Mutations in an antibody Fv designed against a transposase

A glutamate on a β-strand of the target, a transposase, meets aromatic, polar and charged side chains of the starting antibody Fv. The site continues along this strand and onto a neighbouring helix. All structures and effects on binding are computed estimates, presumably reasonable but never measured.

Target sequence: MSAAAETLISLLLPEGILDYFELTQVEKEGKMLNIYLEEKNIAPDGYSNKDLESKGFFPEVSIQDFPIRGQKVALCIKRRRWTVKKTGEIISRDWDLVRKGARMTTEFGLFLKGIFG

Starting Fv: VH: EVQLVESGGGLVQPGGSLRLSCAASGFLQYLASENWVRQAPGKGLEWVGEIKIFILLQTTHYAESVKGRFTISRDDSKNSLYLQMNSLKTEDTAVYYCARVKLRLVGGKITQGKTSPWGQGTTVTVSS VL: DIVMTQTPLSLSVTPGQPASISCKSSQSLLNSNGITNLNWVLQKPGQSPQRLIYEVSNRASGVPDRFSGSGSGTDFTLKISRVEAEDVGVYYCMQYLNGRTFGQGTKLEIK

Modelled complex:
């Protein structure tokens, strides 16, 4: 059931987004489809999940007018924070490093540009 | 905050038909369970049925007491839930509530969200 | 068919005292994803029902922290640490593993 819903939404979203984010909710406000995404609890590079505890999310960022054919879309994004258990330091994923990865689609680039904000 | 408003209740003879409506304010839901629950006079709550929405997938489920007689549908353009009641019986006399359960996906699992509004109810009286 | 049995069916409590309501299901409410499909619903006098607790122990929005839910498998409990006058009403447990089934309800009154 949930896998089928994610598969259907993945056909609307640029490749790569669901590697880092998971769908949490879909709503429609008038003609605008609001797609809600939360960053997965998967440790950023350089850390193990065992060493981290999720510390909630940054304030939601909305990417308005995201280009999806035939549908007005807003992406509502929550980026995650973690506490390093040993030190108490608060960290987050370095999205600049993600941006510099070898593969970048136009739509994924727009997504990343939106969350830098 | 989301408000749900039922309408369409009234007095009807046994064997008759009636259609209830539940208009919702706010956003149309694509991950939700939208329900009808009834309460006969002086009695407890009784689930009537639901429509589950998972993006493009919709399924309906009904209590055994109403299967084959009642049909739940949704009109996306009006953000409205309907209950079509046919072959009504005196035991169908009740206040009918609509209730929405917003769903969330967390770690690939379906969970309930913090908000779950109920309407004010609409009264159906089936008398011979 | 999942049967939900509540005890007691009626409860009279002095203000400020605790209250406890038991709910038993005829089968486990644990779903295949490891989530237990049990909610508590309150209907205050003259009002529509409102969800109080979802998934055994999570308080719905606006529900005071004096309400708590617990349990697993087939046995569930709703506790009110200090009953207040506004808590009067009928409390229902509800399963949603297969369709939805309410318990008989527990009427809470103030002494």
């Amino acid at each position: 059931m949930s896998a089928a819903a994610e598969t259907l939404i993945s056909l609307l979203l640029p490749e790569g987004i669901l590697d880092y984010f998971e769908l949490t909710q879909v709503e429609k406000e008038g003609k605008m489809l609001n797609i809600y995404l939360e960053e997965k609890n998967i440790a950023p590079d350089g850390y193990s999940n065992k060493d981290l505890e999720s510390k909630g999310f940054f304030p939601e960022v909305s990417i308005q007018d995201f280009p999806i054919r035939g549908q007005k879309v807003a992406l509502c994004i929550k980026r995650r924070r973690w506490t390093v258990k040993k030190t108490g330091e608060i960290i987050s994923r370095d999205w600049d490093l993600v941006r510099k990865g070898a593969r970048m689609t136009t739509e994924f680039g727009l997504f990343l540009k939106g969350i830098f904000g | 905050e989301v408000q749900l408003v039922e309408s369409g209740g009234g007095l009807v003879q046994p064997g008759g038909s009636l259609r209830l409506s539940c208009a919702a304010s706010g956003f149309l839901q694509y991950l939700a369970s939208e329900n009808w629950v009834r309460q006969a006079p002086g009695k407890g709550l009784e689930w009537v049925g639901e429509i589950k929405i998972f993006i493009l997938l919709q399924t309906t489920h009904y209590a055994e007491s109403v299967k084959g007689r009642f049909t739940i549908s949704r009109d996306d353009s009006k953000n409205s839930l309907y209950l079509q009641m046919n072959s009504l019986k005196t035991e169908d006399t009740a206040v009918y509530y609509c209730a929405r359960v917003k769903l969330r996906l967390v770690g690939g699992k379906i969970t309930q969200g913090k908000t779950s509004p109920w309407g004010q109810g609409t009264t159906v009286t089936v008398s011979s | 068919d999942i049967v939900m049995t509540q005890t007691p069916l009626s409860l009279s409590v002095t203000p400020g005292q605790p209250a406890s309501i038991s709910c038993k299901s005829s089968q486990s409410l644990l779903n295949s994803n490891g989530i237990t499909n049990l909610n508590w619903v309150l209907q205050k006098p003259g009002q529509s029902p409102q969800r109080l607790i979802y998934e055994v122990s999570n308080r719905a929005s606006g529900v005071p922290d004096r309400f708590s839910g617990s349990g697993s498998g087939t046995d569930f409990t709703l506790k009110i640490s200090r009953v207040e006058a506004e808590d009067v009403g009928v409390y229902y447990c509800m399963q949603y593993l297969n369709g939805r089934t309410f318990g008989q309800g527990t009427k809470l009154e103030i002494k």

Numbering is sequential along each chain and follows no antibody scheme. Binder residues are marked VH or VL, and unmarked residues belong to the target. Each design is compared with its parent, the best design so far.

After mutation of VH Leu105 to Thr, the binder is predicted to hold the target more loosely than the parent does. This CDR-H3 leucine lies against Ser2 and Leu23 and pairs its backbone with Thr24. The shorter, more polar threonine may fit poorly in this setting, and the design cannot be placed reliably.

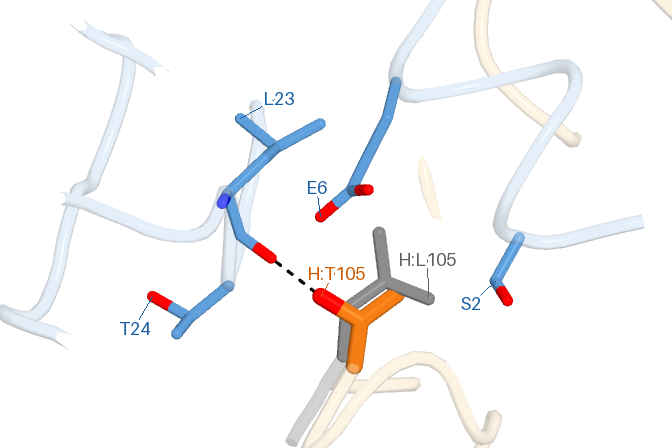
VH Leu105 to Thr, with the old side chain gray, the new one orange, and target Ser2, Glu6, Leu23 and Thr24 blue. Throughout, dashed lines are the polar contacts of just the one model drawn; the text counts only contacts that most of the models share.

The binder bearing VH Phe27 to Asn and VH Leu103 to Pro is expected to engage the target less tightly than the parent. The CDR-H1 phenylalanine covers Glu27 and Glu29, while the CDR-H3 leucine's backbone hydrogen-bonds to Gln25. Proline could distort that backbone, but the new complex is uncertain and this design does not separate the mutations.

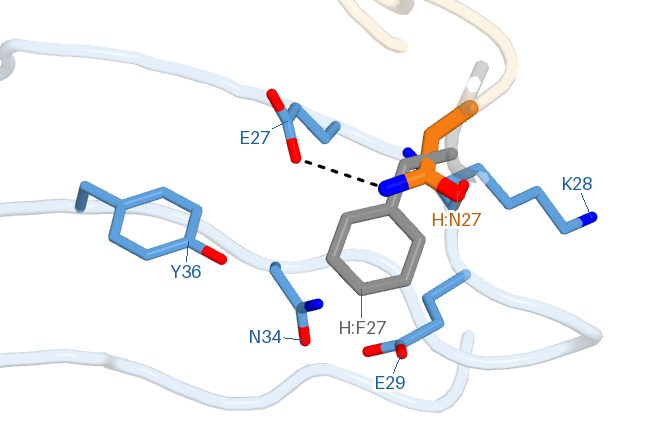
VH Phe27 to Asn near Glu27, Lys28 and Glu29.

Introducing VH Leu28 to Thr lowers predicted binding. In CDR-H1, the leucine rests against Lys28 and pairs with its backbone. No dependable arrangement emerges for threonine, which may offer too little nonpolar surface to the lysine's long stem.

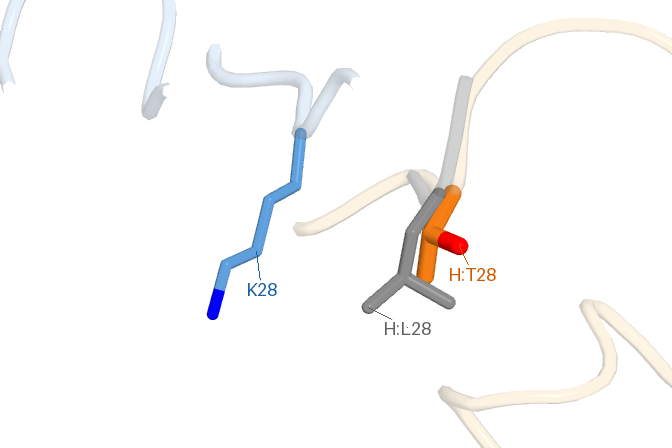
VH Leu28 to Thr beside Lys28.

As a variant of the parent, VH Phe54 to Arg is modelled as a weaker binder. The CDR-H2 ring touches Met1, a nonpolar partner that probably suits a charged side chain poorly. Where the arginine would sit is unclear.

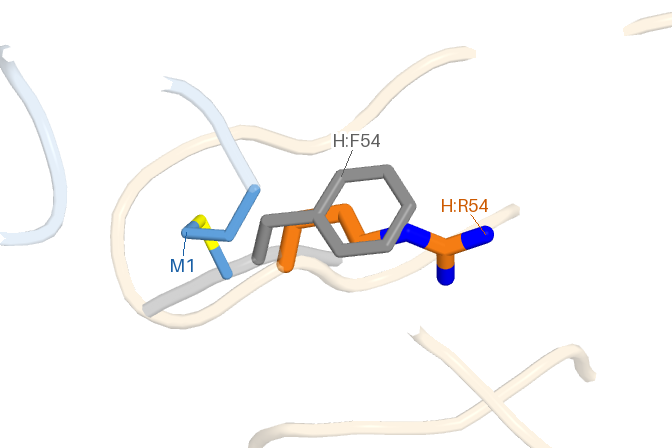
VH Phe54 to Arg beside Met1.

Computed binding by the VH Gln29 to Lys variant trails far behind that of the parent. This CDR-H1 glutamine lies along Glu27 and hydrogen-bonds to it. Lysine offers a complementary charge yet yields no credible complex, suggesting that the amide's geometry matters more.

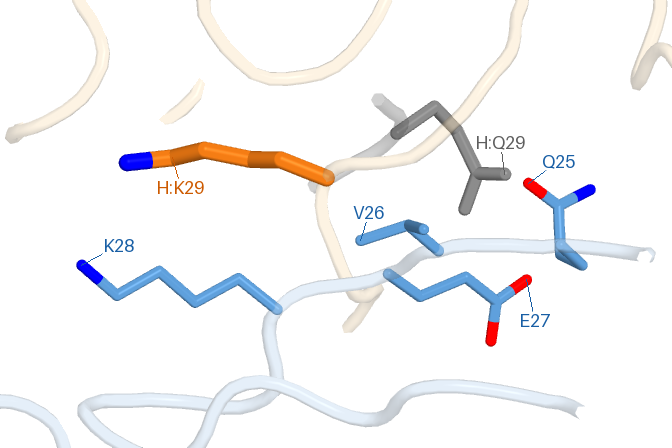
VH Gln29 to Lys, laid onto the parent's pose, with Gln25, Val26, Glu27 and Lys28.

With VH Gly107 to Asn installed, the design is predicted to be a superior binder, and it becomes the parent. The glycine's backbone hydrogen bond to Glu22 gives way to a bond from asparagine to Lys40. The whole Fv also shifts: VH Leu31 moves from Gln25 to Val26, VH Phe54 moves from Met1 to Ala5, VH Ile55 reaches Leu12, and VH Gln29 loses its packing against Glu27. The gain may reflect this reseating as much as the new CDR-H3 bond.

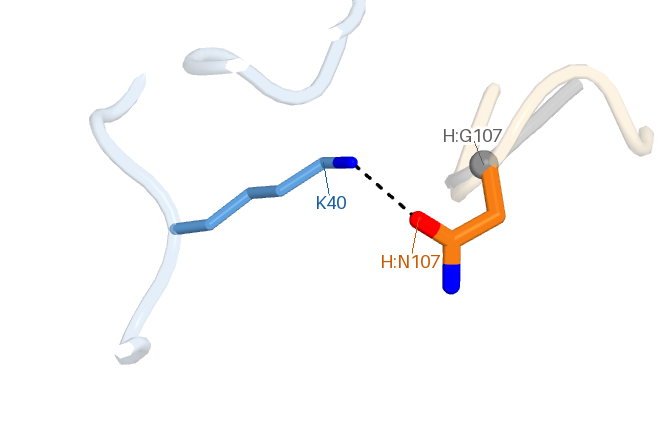
VH Gly107 to Asn near Lys40, with the old binder laid onto the new pose.

After mutation of VH Gln29 to Ser, the binder is expected to hold on far more loosely. The glutamine now hydrogen-bonds to both Gln25 and Glu27. Serine is probably too short to bridge them, although its placement is unresolved.

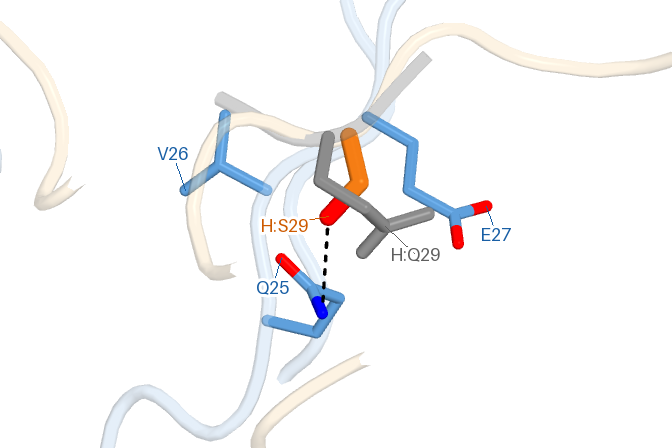
VH Gln29 to Ser with Gln25, Val26 and Glu27.

The binder bearing VH Leu105 to Thr, now alongside VH Asn107, is modelled to engage the target far less tightly than the parent. In the shifted complex, the leucine nestles among Glu6, Ile9 and Leu18 and pairs its backbone with Leu23. Threonine presumably gives up that packing without compensation, and no reliable complex results.

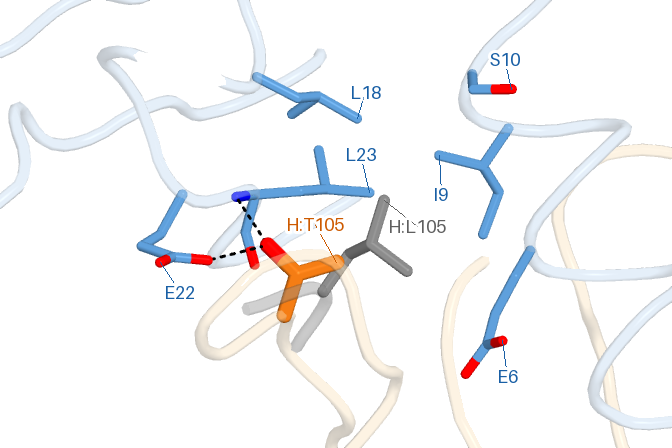
VH Leu105 to Thr with Glu6, Ile9, Leu18 and Leu23.

Introducing VH Lys102 to Tyr together with VH Leu105 to Thr greatly raises predicted binding, and both mutations are carried forward. The CDR-H3 tyrosine lies against Gln25, as the lysine does in the parent. The threonine leaves the leucine's side-chain partners but keeps the backbone pairing with Leu23. It also touches that residue, and its hydroxyl bonds to Glu22 and the Leu23 backbone. Glu22 gains a bond to the VH Asn107 backbone while losing its salt bridge with VH Arg104 and its contact with VH Val106. Because threonine alone is harmful in the same parent, the tyrosine appears to enable this arrangement, though its contacts do not show how and it is not tested alone.

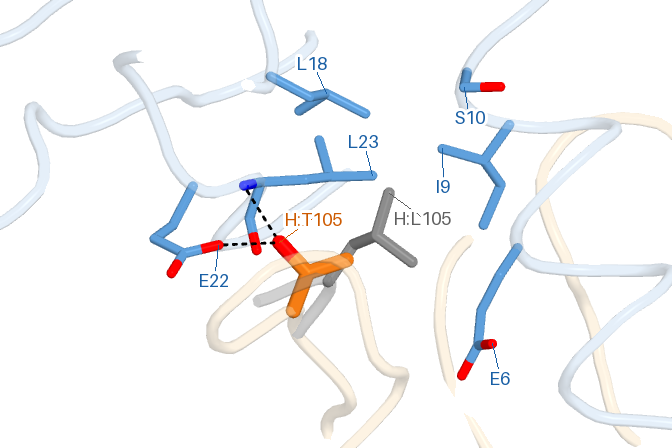
VH Leu105 to Thr in the double mutant, with Glu6, Ile9, Glu22 and Leu23.

As a variant of this parent, VH Gln29 to Thr with VH Asn107 to Trp is a weaker binder in the prediction. Threonine bonds to the Val26 backbone in place of Gln25 and Glu27, and VH Tyr102 loses touch with Gln25. Tryptophan keeps the backbone bond to Glu22 and adds contact with Ile42. The losses around Gln25 may outweigh that addition, but neither mutation is isolated.

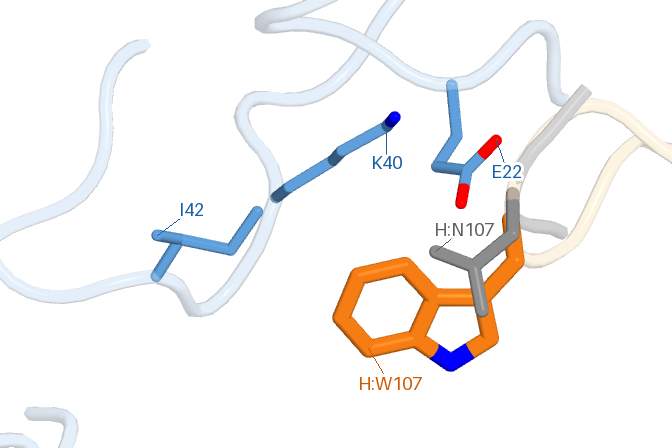
VH Asn107 to Trp with Glu22, Lys40 and Ile42.

Predicted binding by the VH Phe54 to Ile variant surpasses that of the parent, and the mutation is kept. The ring touches Met1 and Ala5, whereas isoleucine sits against Ala5 and Ile9, a helical turn apart. A compact, branched side chain seems to fit this nonpolar face better. Elsewhere, VH Leu31 regains Gln25 and VH Lys109 meets Glu6.

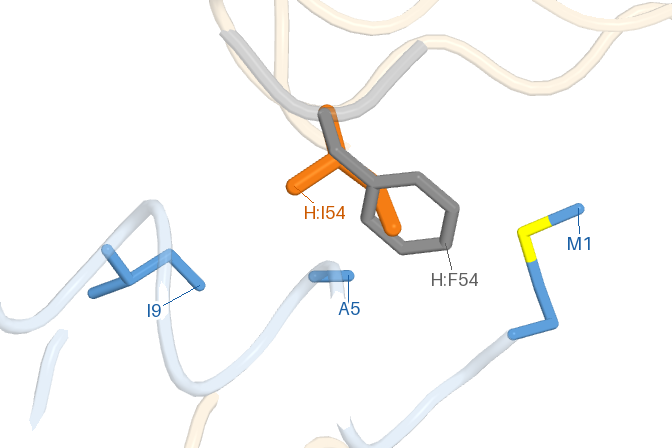
VH Phe54 to Ile with Met1, Ala5 and Ile9.

With VH Asn107 to Asp and VH Ile110 to Leu installed, the design is expected to be a roughly equivalent binder, so the parent stays. Aspartate keeps the backbone bond to Glu22 but brings like charges together. Leucine, also in CDR-H3, preserves the contacts with Glu6 and loses Ile9. A new hydrogen bond from VL Asn33 to Ser2 may help offset these costs.

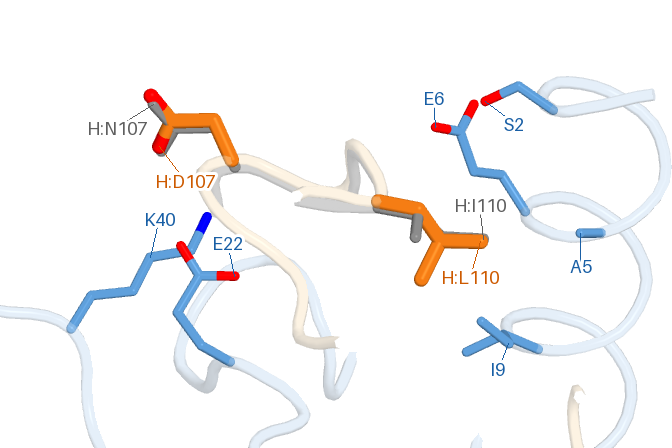
VH Asn107 to Asp and VH Ile110 to Leu with Ser2, Glu6, Ile9 and Glu22.

After mutation of VH Leu28 to Asn and VH Arg104 to Thr, the binder is computed to hold the target far more loosely. In the parent, the leucine pairs its backbone with Lys28 and the CDR-H3 arginine leans on Thr24. The mutations may disturb both ends of the contact with this strand, but the complex is too uncertain to apportion the loss.

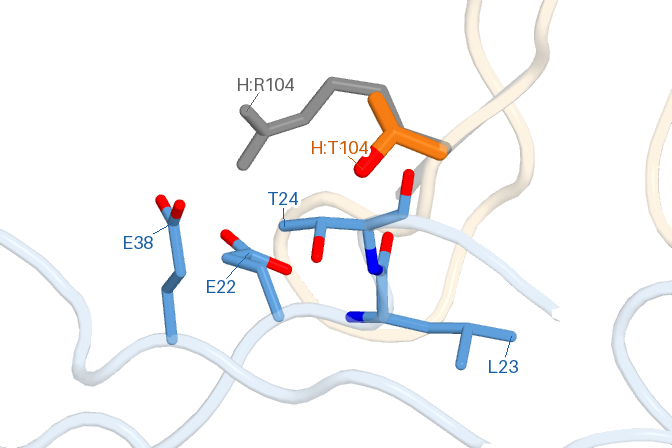
VH Arg104 to Thr, laid onto the parent's pose, with Glu22, Leu23, Thr24 and Glu38.

The binder bearing VH Phe27 to Asn alone is predicted to engage the target about as tightly as the parent, which is retained. Asparagine covers Glu27, Lys28 and Glu29 as the ring does, and adds a hydrogen bond to Glu27. This points to VH Pro103 as the liability in the earlier pairing, although the parents differ.

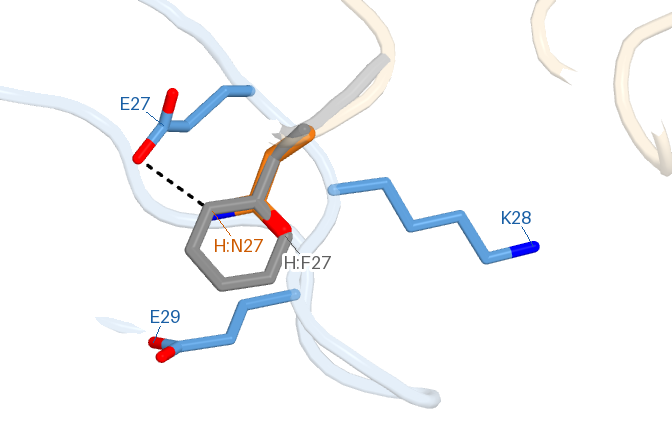
VH Phe27 to Asn with Glu27, Lys28 and Glu29.

Introducing VH Tyr30 to Asp sharply lowers modelled binding. This CDR-H1 tyrosine pairs its backbone with Val26 and spreads across Val26, Lys28 and Leu33. Aspartate gives no trustworthy complex, probably because it removes the ring and puts charge beside nonpolar residues.

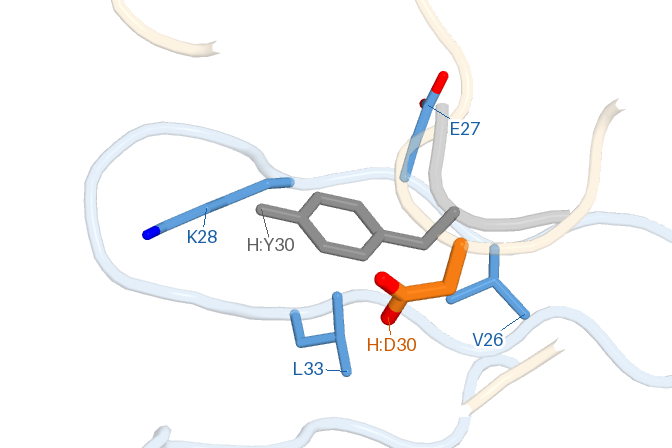
VH Tyr30 to Asp, laid onto the parent's pose, with Val26, Lys28 and Leu33.

As a variant of the parent, VH Ile55 to Arg is predicted to be a far weaker binder. The CDR-H2 isoleucine contacts Leu12 on the helix. Arginine cannot be positioned with confidence, and burying its charge there would likely be costly.

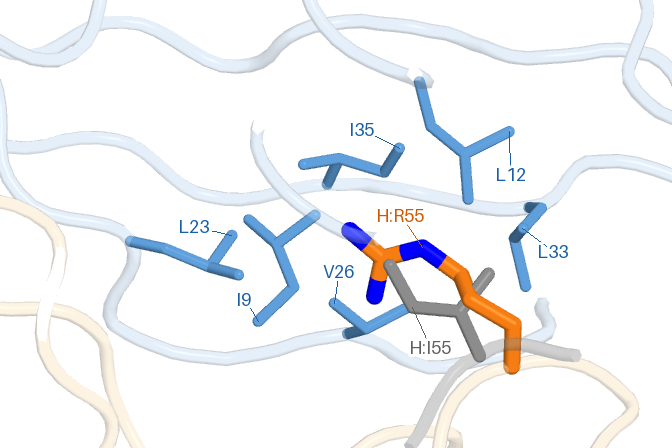
VH Ile55 to Arg, laid onto the parent's pose, with Ile9, Leu12, Val26 and Leu33.

The best design overall carries VH Phe54 to Ile, VH Lys102 to Tyr, VH Leu105 to Thr and VH Gly107 to Asn. It has a confidently modelled interface and is predicted to bind far better than the starting Fv.

Final Fv: VH: EVQLVESGGGLVQPGGSLRLSCAASGFLQYLASENWVRQAPGKGLEWVGEIKIIILLQTTHYAESVKGRFTISRDDSKNSLYLQMNSLKTEDTAVYYCARVYLRTVNGKITQGKTSPWGQGTTVTVSS VL: DIVMTQTPLSLSVTPGQPASISCKSSQSLLNSNGITNLNWVLQKPGQSPQRLIYEVSNRASGVPDRFSGSGSGTDFTLKISRVEAEDVGVYYCMQYLNGRTFGQGTKLEIK

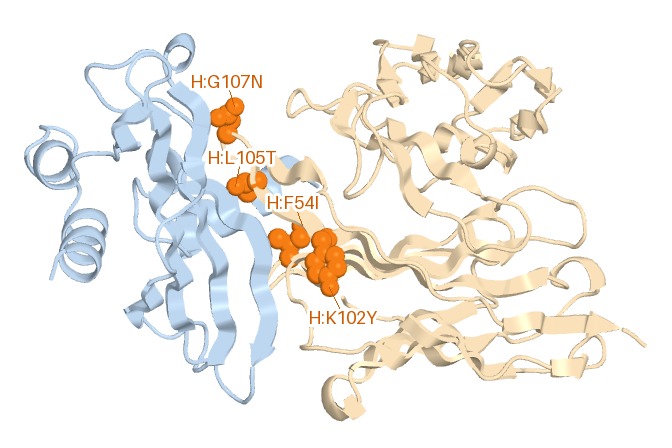
The final complex, with the target pale blue, the binder pale orange and the mutated side chains as orange spheres.

The predictions favor a binder that pairs its backbone with the target strand, at Lys28, Val26 and Leu23, while covering the helix with nonpolar side chains. Along the strand they favor leucine at VH 28, glutamine at VH 29 to bridge Gln25 and Glu27, and the tyrosine ring at VH 30, whereas VH 27 accepts phenylalanine or asparagine. Against Ala5, Ile9 and Leu12, they favor isoleucine at VH 54 and VH 55. Near Glu22 they favor VH Asn107 and VH Thr105, the latter only with VH Tyr102. They argue against arginine facing the helix, aspartate at VH 30, and lysine or serine at VH 29.